# Antibody recognition of ribosomal protein uL30m

The target was the large ribosomal subunit protein uL30m from Penicillium subrubescens.

Target sequence: MSYFRVQLLRSAIGLPRRSTDVLKALGLKKRMGIVFHRVSPSVAGQIMKVKELVSVQEVDRALTQQEVRLERKPDPGYYVEKSGVAERAELSGQ

Starting antibody Fv, numbered sequentially along each chain: VH: EVQLVESGGGLVQPDGSLRLSCAVSGYSSLSKSLWNWIRQAPGKGLEWVASVFESGTAFYNPSVKGRITISRDDSKNTFYLQMNSLRAEDTAVYYCARATLIFGSIIFDVWGQGTLVTVSS VL: DIQLTQSPSSLSASVGDRVTITCRASQSVIKGGSNRLNWYQQKPGKAPKLLIYAASSLQSGVPSRFSGSGSGTDFTLTISSLQPEDFATYYCQQNGDDPWTFGQGTKVEIK

Modelled complex:
Amino acid sequence: MSYFRVQLLRSAIGLPRRSTDVLKALGLKKRMGIVFHRVSPSVAGQIMKVKELVSVQEVDRALTQQEVRLERKPDPGYYVEKSGVAERAELSGQ
Amino acid sequence: EVQLVESGGGLVQPDGSLRLSCAVSGYSSLSKSLWNWIRQAPGKGLEWVASVFESGTAFYNPSVKGRITISRDDSKNTFYLQMNSLRAEDTAVYYCARATLIFGSIIFDVWGQGTLVTVSS
Amino acid sequence: DIQLTQSPSSLSASVGDRVTITCRASQSVIKGGSNRLNWYQQKPGKAPKLLIYAASSLQSGVPSRFSGSGSGTDFTLTISSLQPEDFATYYCQQNGDDPWTFGQGTKVEIK
Repeated sequence: MSYFRVQLLRSAIGLPRRSTDVLKALGLKKRMGIVFHRVSPSVAGQIMKVKELVSVQEVDRALTQQEVRLERKPDPGYYVEKSGVAERAELSGQ
Repeated sequence: EVQLVESGGGLVQPDGSLRLSCAVSGYSSLSKSLWNWIRQAPGKGLEWVASVFESGTAFYNPSVKGRITISRDDSKNTFYLQMNSLRAEDTAVYYCARATLIFGSIIFDVWGQGTLVTVSS
Repeated sequence: DIQLTQSPSSLSASVGDRVTITCRASQSVIKGGSNRLNWYQQKPGKAPKLLIYAASSLQSGVPSRFSGSGSGTDFTLTISSLQPEDFATYYCQQNGDDPWTFGQGTKVEIK
């Protein structure tokens, strides 16, 4: 069984209601938020409506919120931050 | 203007195979929409058959699962329906259609003219 | 699967008549707060044409004599004053659950 892993890449602030209603229906609230949906033609249609706002992967299982948080945890370590932003923000990359 | 044109219909024997094509024009890329086949048996209603998504992911009506494959070729702006092990009940006009979302509902907003598939013994 | 049952299966009417067609779903078609039910018109030898989406919204270019109503499981298409070009078969269609399904159709014929 396959799932769409959908991540909101851009803020929904200021977008028309048609777009924000679709994001809400997908369960996407915050920028960089991730949701999982069963692969289906209806979900595919929703994703297409907001395609430029999200990234989509097909995966073999849906992760729980705890599992998603664990993926995002930076490695414990002693990174020297340049200007205070670098390594902790790598999740915004493509 | 977006236009869809089906081809590949015709007469085929039971247990035979046939490949339908839907050429898309007036649209820059198949990856920007959800593409569908919908069929209508003579004197009967409409039945959704299959959809293909931008990733190549395909969706099928359970009634045709295992016998039918939808696919696409982005270089030709064309998507296909491969039908195998054809039966008399597969006799229908086959339409290709574009789907989009509006106000929470999926609509089929552009249709081809249809191509007839006849399965006769 | 959500089955859609239309009533009547056929009807005869005159130009100027008010026509009402119903569509009943075996389960609610509401998902995410939206009624995922559409209406299509089909003339012989032609592909279907969208009339109404999301139960009650009129598609661009469709005459205002067409209207849709209902919610959940019970839906109605109304043609307020039938015109000669409205003699056709009408289908409801749902996308609230997979597989997507159509009603069996309602044929509107000239009396």

Every structure and effect described here was predicted by computation, and none was measured.

## The light-chain CDR3 loop

The first variant changed light-chain Gly96 to Leu, at a CDR3 position that had no consistent contact with the target. Predicted affinity rose, and the swap was carried forward.

Leu96 formed a backbone hydrogen bond with target Ser42, and light-chain Asp97 and Asp98 gained salt bridges to target Arg38. Heavy-chain Ile106 moved from target Gly45 to Ser42. Because leucine allows fewer backbone conformations than glycine, it may have helped by holding the loop in a shape suited to these polar contacts.

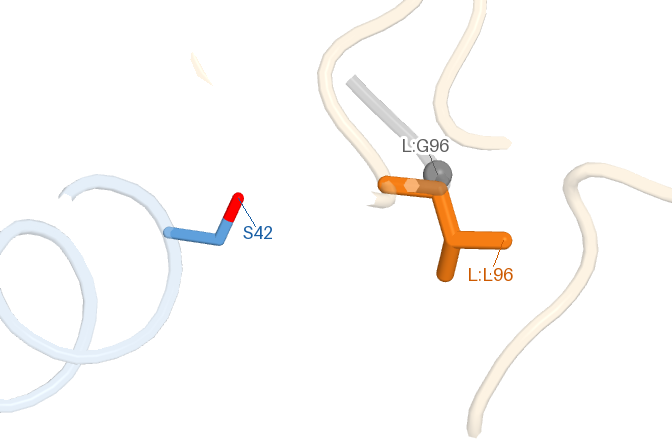
Light-chain Gly96 to Leu beside target Ser42, with the old residue in gray, the new one in orange and the target in blue. The close-ups each come from a single predicted structure, whose polar contacts are dashed; the discussion ignores those that don't recur across predictions.

## The heavy-chain CDR2 loop

The next swap was heavy-chain Phe59 to Leu. The phenylalanine lay across target Val39, Ser40, Pro41 and Ala44, where a loop runs into a helix. By the model, this variant was far less likely to bind than the best design so far, and it could not be placed reliably on the target. Leucine is hydrophobic too, but it probably could not replace a flat aromatic face, a common partner for proline.

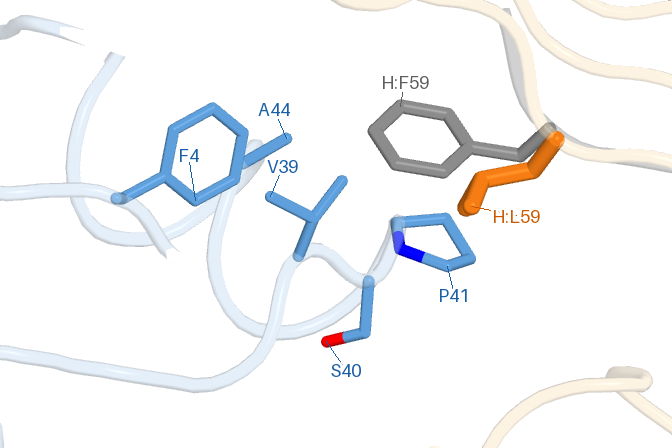
Heavy-chain Phe59 to Leu, overlaid on the earlier design's pose, with target Phe4, Val39, Ser40, Pro41 and Ala44.

In the same loop, heavy-chain Phe53 to Leu replaced a ring that rested on a nonpolar patch, formed by Phe4 on a target strand and Ala44, Ile47 and Met48 on the helix. Predicted affinity fell sharply. No dependable model of the complex emerged, but a plausible reason was that leucine was too small to span helix and strand.

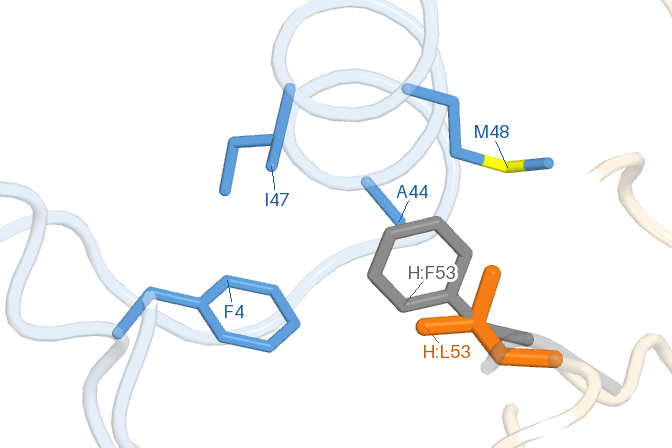
Heavy-chain Phe53 to Leu, with target Phe4, Ala44, Ile47 and Met48.

Heavy-chain Phe53 to Val put a shorter, beta-branched side chain in place of the ring on that same patch. This was also predicted to weaken binding greatly, and the binding geometry was again uncertain. Together with the leucine result, it suggested that the patch called for the size or shape of the ring as well as its nonpolar character.

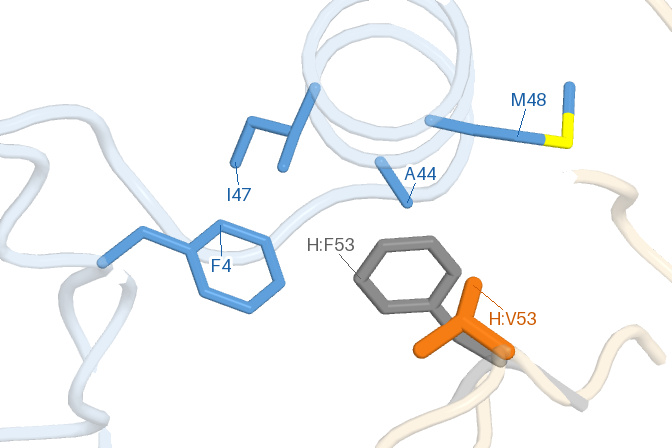
Heavy-chain Phe53 to Val, overlaid on the earlier design's pose, with target Phe4, Ala44, Ile47 and Met48.

## The light chain opposite target Arg38

Light-chain Asp98 to Glu kept the negative charge while lengthening the side chain by one methylene group. In the best design so far, the aspartate formed a salt bridge with target Arg38 and leaned against Pro41. Predicted affinity dropped steeply, leaving no trustworthy structure to inspect. Charge alone was apparently insufficient, perhaps because the longer side chain carried the carboxylate out of position.

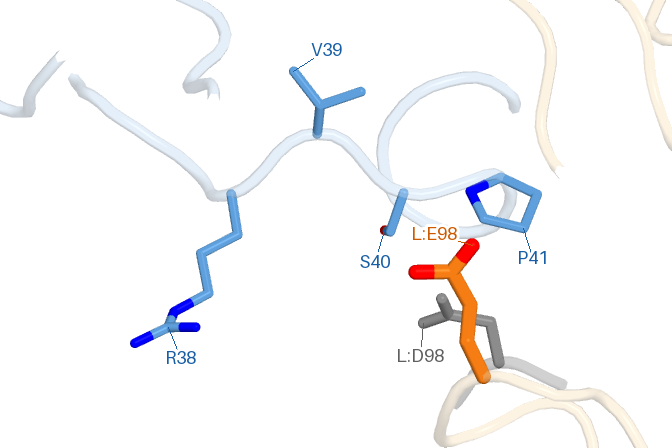
Light-chain Asp98 to Glu, with target Arg38, Val39, Ser40 and Pro41.

Light-chain Asp98 to Ala removed the carboxylate that paired with target Arg38 and shortened the side chain next to Pro41. The model rated this variant much less likely to bind and found no convincing arrangement for it. Since neither a longer acid nor a small neutral residue could stand in, the position seemed to depend on both the charge and the geometry of aspartate.

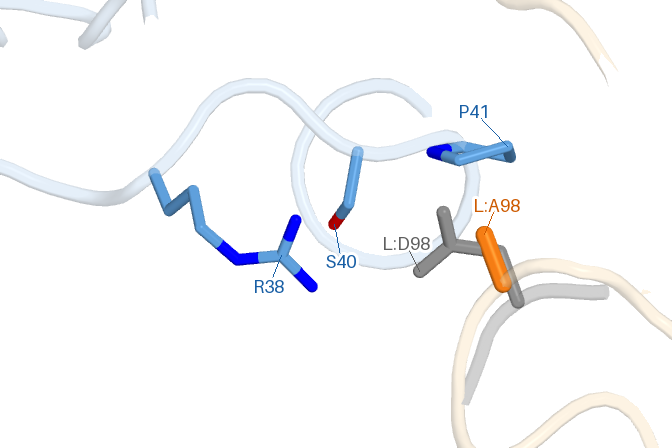
Light-chain Asp98 to Ala, with target Arg38, Ser40 and Pro41.

## Heavy-chain CDR3 and CDR1 along the target helices

Heavy-chain Leu101 to Ile changed the branching of a CDR3 side chain without changing its size. The leucine touched target Val22, Gln46 and Lys49 and made a backbone hydrogen bond to Lys49. The swap was predicted to weaken binding.

Isoleucine touched only target Gly45, and the surrounding interface shifted. Among other changes, heavy-chain Phe53 exchanged target Phe4 for Pro41, and heavy-chain Ser31 lost its backbone hydrogen bond to target Lys51. Branching closer to the backbone probably kept the side chain from reaching the site that leucine had occupied.

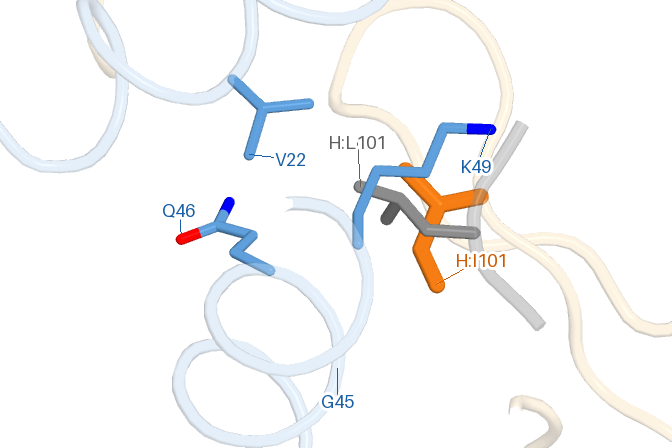
Heavy-chain Leu101 to Ile, with target Val22, Gly45, Gln46 and Lys49.

Heavy-chain Ala99 to Phe introduced a large ring near the base of the same loop, where alanine only grazed target Met48. Binding became far less likely by the model, which gave no reliable picture of the complex. There may have been too little room for the ring, either against the target helix or within the antibody itself.

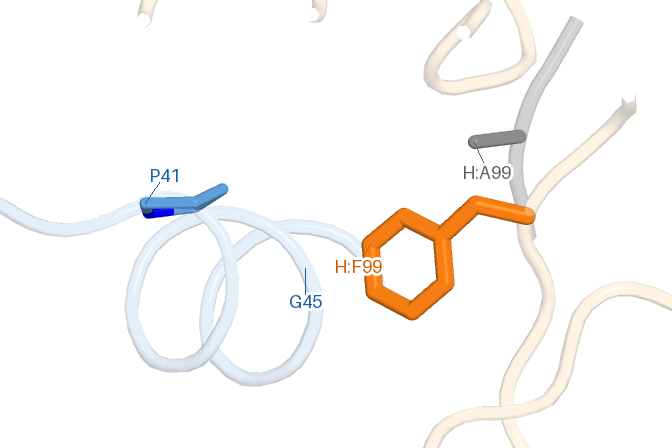
Heavy-chain Ala99 to Phe, with target Pro41 and Gly45.

The next variant combined two swaps in heavy-chain CDR1, Lys32 to Gly and Ser33 to Ala. Both original residues made only glancing contact with target Met48. The pair was predicted to strengthen binding and joined light-chain Leu96 in the best design so far.

Both new residues still just brushed Met48, and Gly32 also brushed target Lys51. Heavy-chain Ser31 lost its backbone hydrogen bond to Lys51, and heavy-chain Leu34 lost contact with target Pro41. These contacts did not explain the gain, and neither swap could be credited separately.

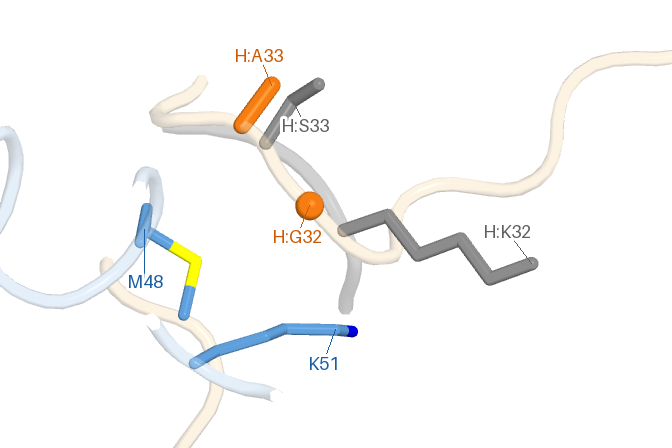
Heavy-chain Lys32 to Gly and Ser33 to Ala, with target Met48 and Lys51.

## The CDR3 loops of both chains

Heavy-chain Ile106 to Thr was made together with light-chain Trp100 to Tyr. The isoleucine sat against target Ser42, while the tryptophan lay on Pro41 and hydrogen-bonded to Ser42. Predicted affinity fell far below that of the best design so far, and the complex was poorly defined. Both swaps reduced nonpolar surface near the start of the target helix, which may have loosened the fit, but either could have caused most of the loss.

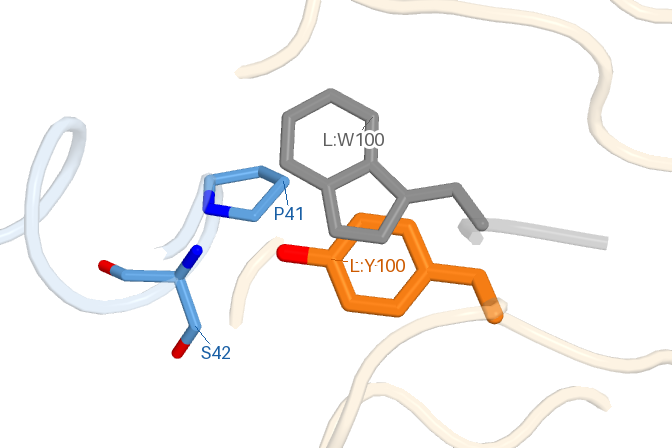
Light-chain Trp100 to Tyr, with target Pro41 and Ser42.

Heavy-chain Gly104 to Leu added a side chain at a CDR3 position that had made no lasting contact with the target. This variant was more likely to bind, by the model, and became the best design so far.

Leu104 settled against target Val22 and Ala25, about a turn apart on one face of a helix. Heavy-chain Leu101 already touched Val22, so the new leucine probably extended an existing hydrophobic contact onto neighboring surface.

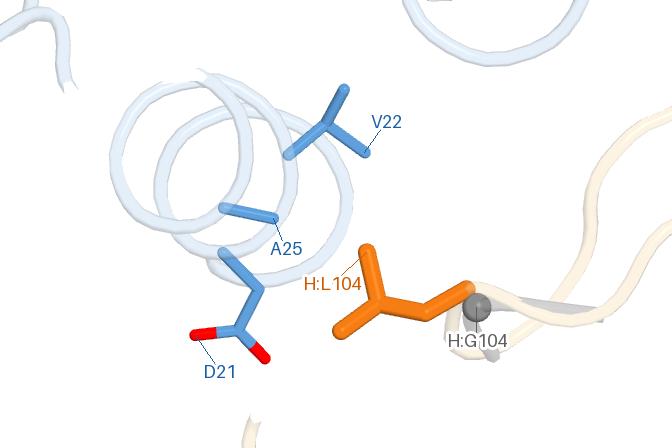
Heavy-chain Gly104 to Leu, with target Asp21, Val22 and Ala25.

## The nonpolar face of the heavy chain

Heavy-chain Phe53 to Leu was then tried in this updated design, where the ring contacted target Phe4, Ala44 and Met48. Predicted affinity fell, though less steeply than with the same swap earlier.

Leucine kept Ala44 and Met48 but no longer reached Phe4. Elsewhere in the heavy chain, Ser31 lost a hydrogen bond it had by then formed with target Lys51, Leu34 parted from Ala44, and Glu54 from Met48. This supported the inference that the ring bridged the target's helix and strand, and suggested that it also helped seat its neighbors.

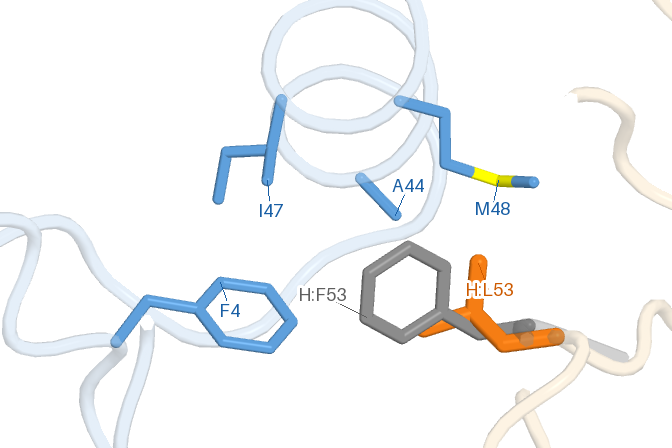
Heavy-chain Phe53 to Leu, with target Phe4, Ala44, Ile47 and Met48.

Heavy-chain Leu101 to Phe enlarged the side chain lying among target Val22, Gln46 and Lys49. The swap was predicted to weaken binding severely.

The ring kept those partners and added Gly45, while heavy-chain Leu34 reached target Met48 and heavy-chain Leu104 reached target Asp21. However, heavy-chain Ser31 lost its hydrogen bond to target Lys51, and heavy-chain Glu54 and Thr57 lost their packing against target Met48 and Glu58, respectively. The extra bulk may have displaced the antibody. As with isoleucine, a side chain of different shape seemed to disturb distant contacts.

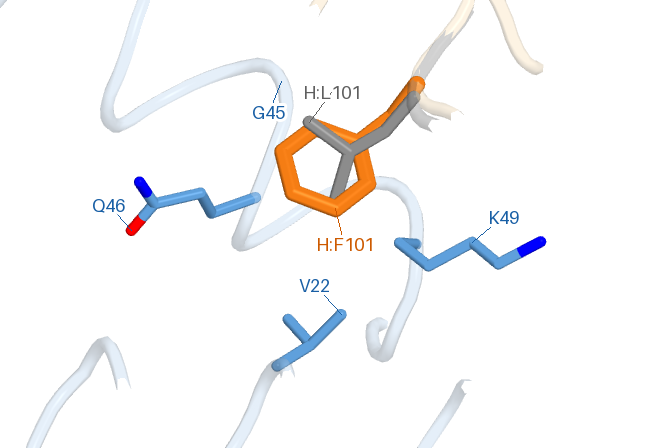
Heavy-chain Leu101 to Phe, with target Val22, Gly45, Gln46 and Lys49.

Heavy-chain Phe59 to Ile replaced the ring that still covered target Val39, Ser40, Pro41 and Ala44. The model judged the variant far less likely to bind and could not settle on how it would sit. A compact, branched side chain probably could not cover this stretch as the ring had.

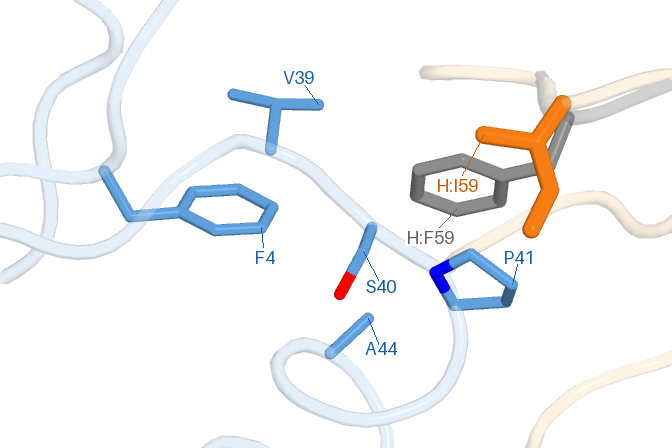
Heavy-chain Phe59 to Ile, overlaid on the earlier design's pose, with target Phe4, Val39, Ser40, Pro41 and Ala44.

Heavy-chain Phe59 to Leu was also repeated on the best design so far, removing the ring from the same target residues. Predicted affinity again fell sharply, with no credible bound structure. The gains made elsewhere had evidently not eased the preference for phenylalanine here.

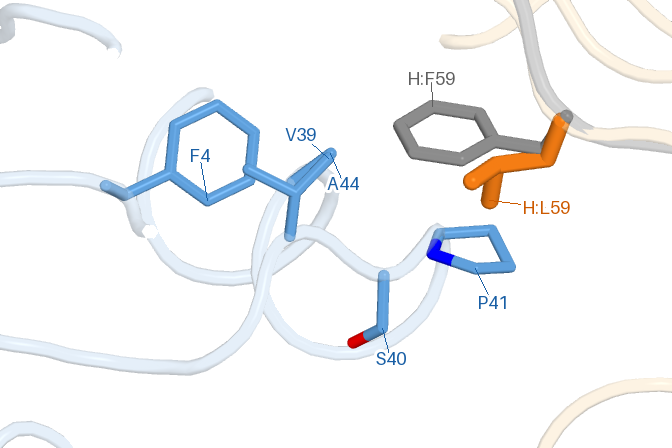
Heavy-chain Phe59 to Leu, overlaid on the earlier design's pose, with target Phe4, Val39, Ser40, Pro41 and Ala44.

## The interface as a whole

The best design overall carried light-chain Gly96 to Leu and heavy-chain Lys32 to Gly, Ser33 to Ala and Gly104 to Leu. By the model, it was far more likely to bind than the starting antibody, and its interface was predicted with moderate confidence.

Final sequence: VH: EVQLVESGGGLVQPDGSLRLSCAVSGYSSLSGALWNWIRQAPGKGLEWVASVFESGTAFYNPSVKGRITISRDDSKNTFYLQMNSLRAEDTAVYYCARATLIFLSIIFDVWGQGTLVTVSS VL: DIQLTQSPSSLSASVGDRVTITCRASQSVIKGGSNRLNWYQQKPGKAPKLLIYAASSLQSGVPSRFSGSGSGTDFTLTISSLQPEDFATYYCQQNLDDPWTFGQGTKVEIK

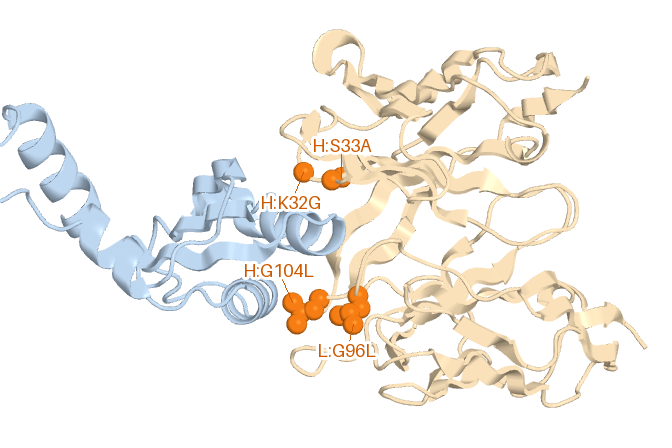
The final complex, with the target in pale blue, the antibody in pale orange and the side chains that differ from the start as orange spheres.

The predictions favored a binder that covered the target from Val39 to Met48 with aromatic rings: heavy-chain Phe59 over the start of the helix, and heavy-chain Phe53 linking Ala44 and Met48 to Phe4. Heavy-chain Trp48 and light-chain Trp100 also met target Pro41, though neither was tested alone. Around target Val22, the predictions favored leucines at heavy-chain positions 101 and 104.

Among the polar contacts, they favored aspartate at light-chain position 98, facing target Arg38, and leucine over glycine at light-chain position 96, with its backbone hydrogen bond to target Ser42. Heavy-chain Gly32 and Ala33 were favored as a pair.

The swaps to avoid, by the model, were aliphatic replacements for either phenylalanine, a change of length or charge at light-chain Asp98, a ring at heavy-chain position 99 or 101, beta branching at 101, and shrinking heavy-chain Ile106 and light-chain Trp100 together. The predicted gains all came from positions that had made little or no contact with the target.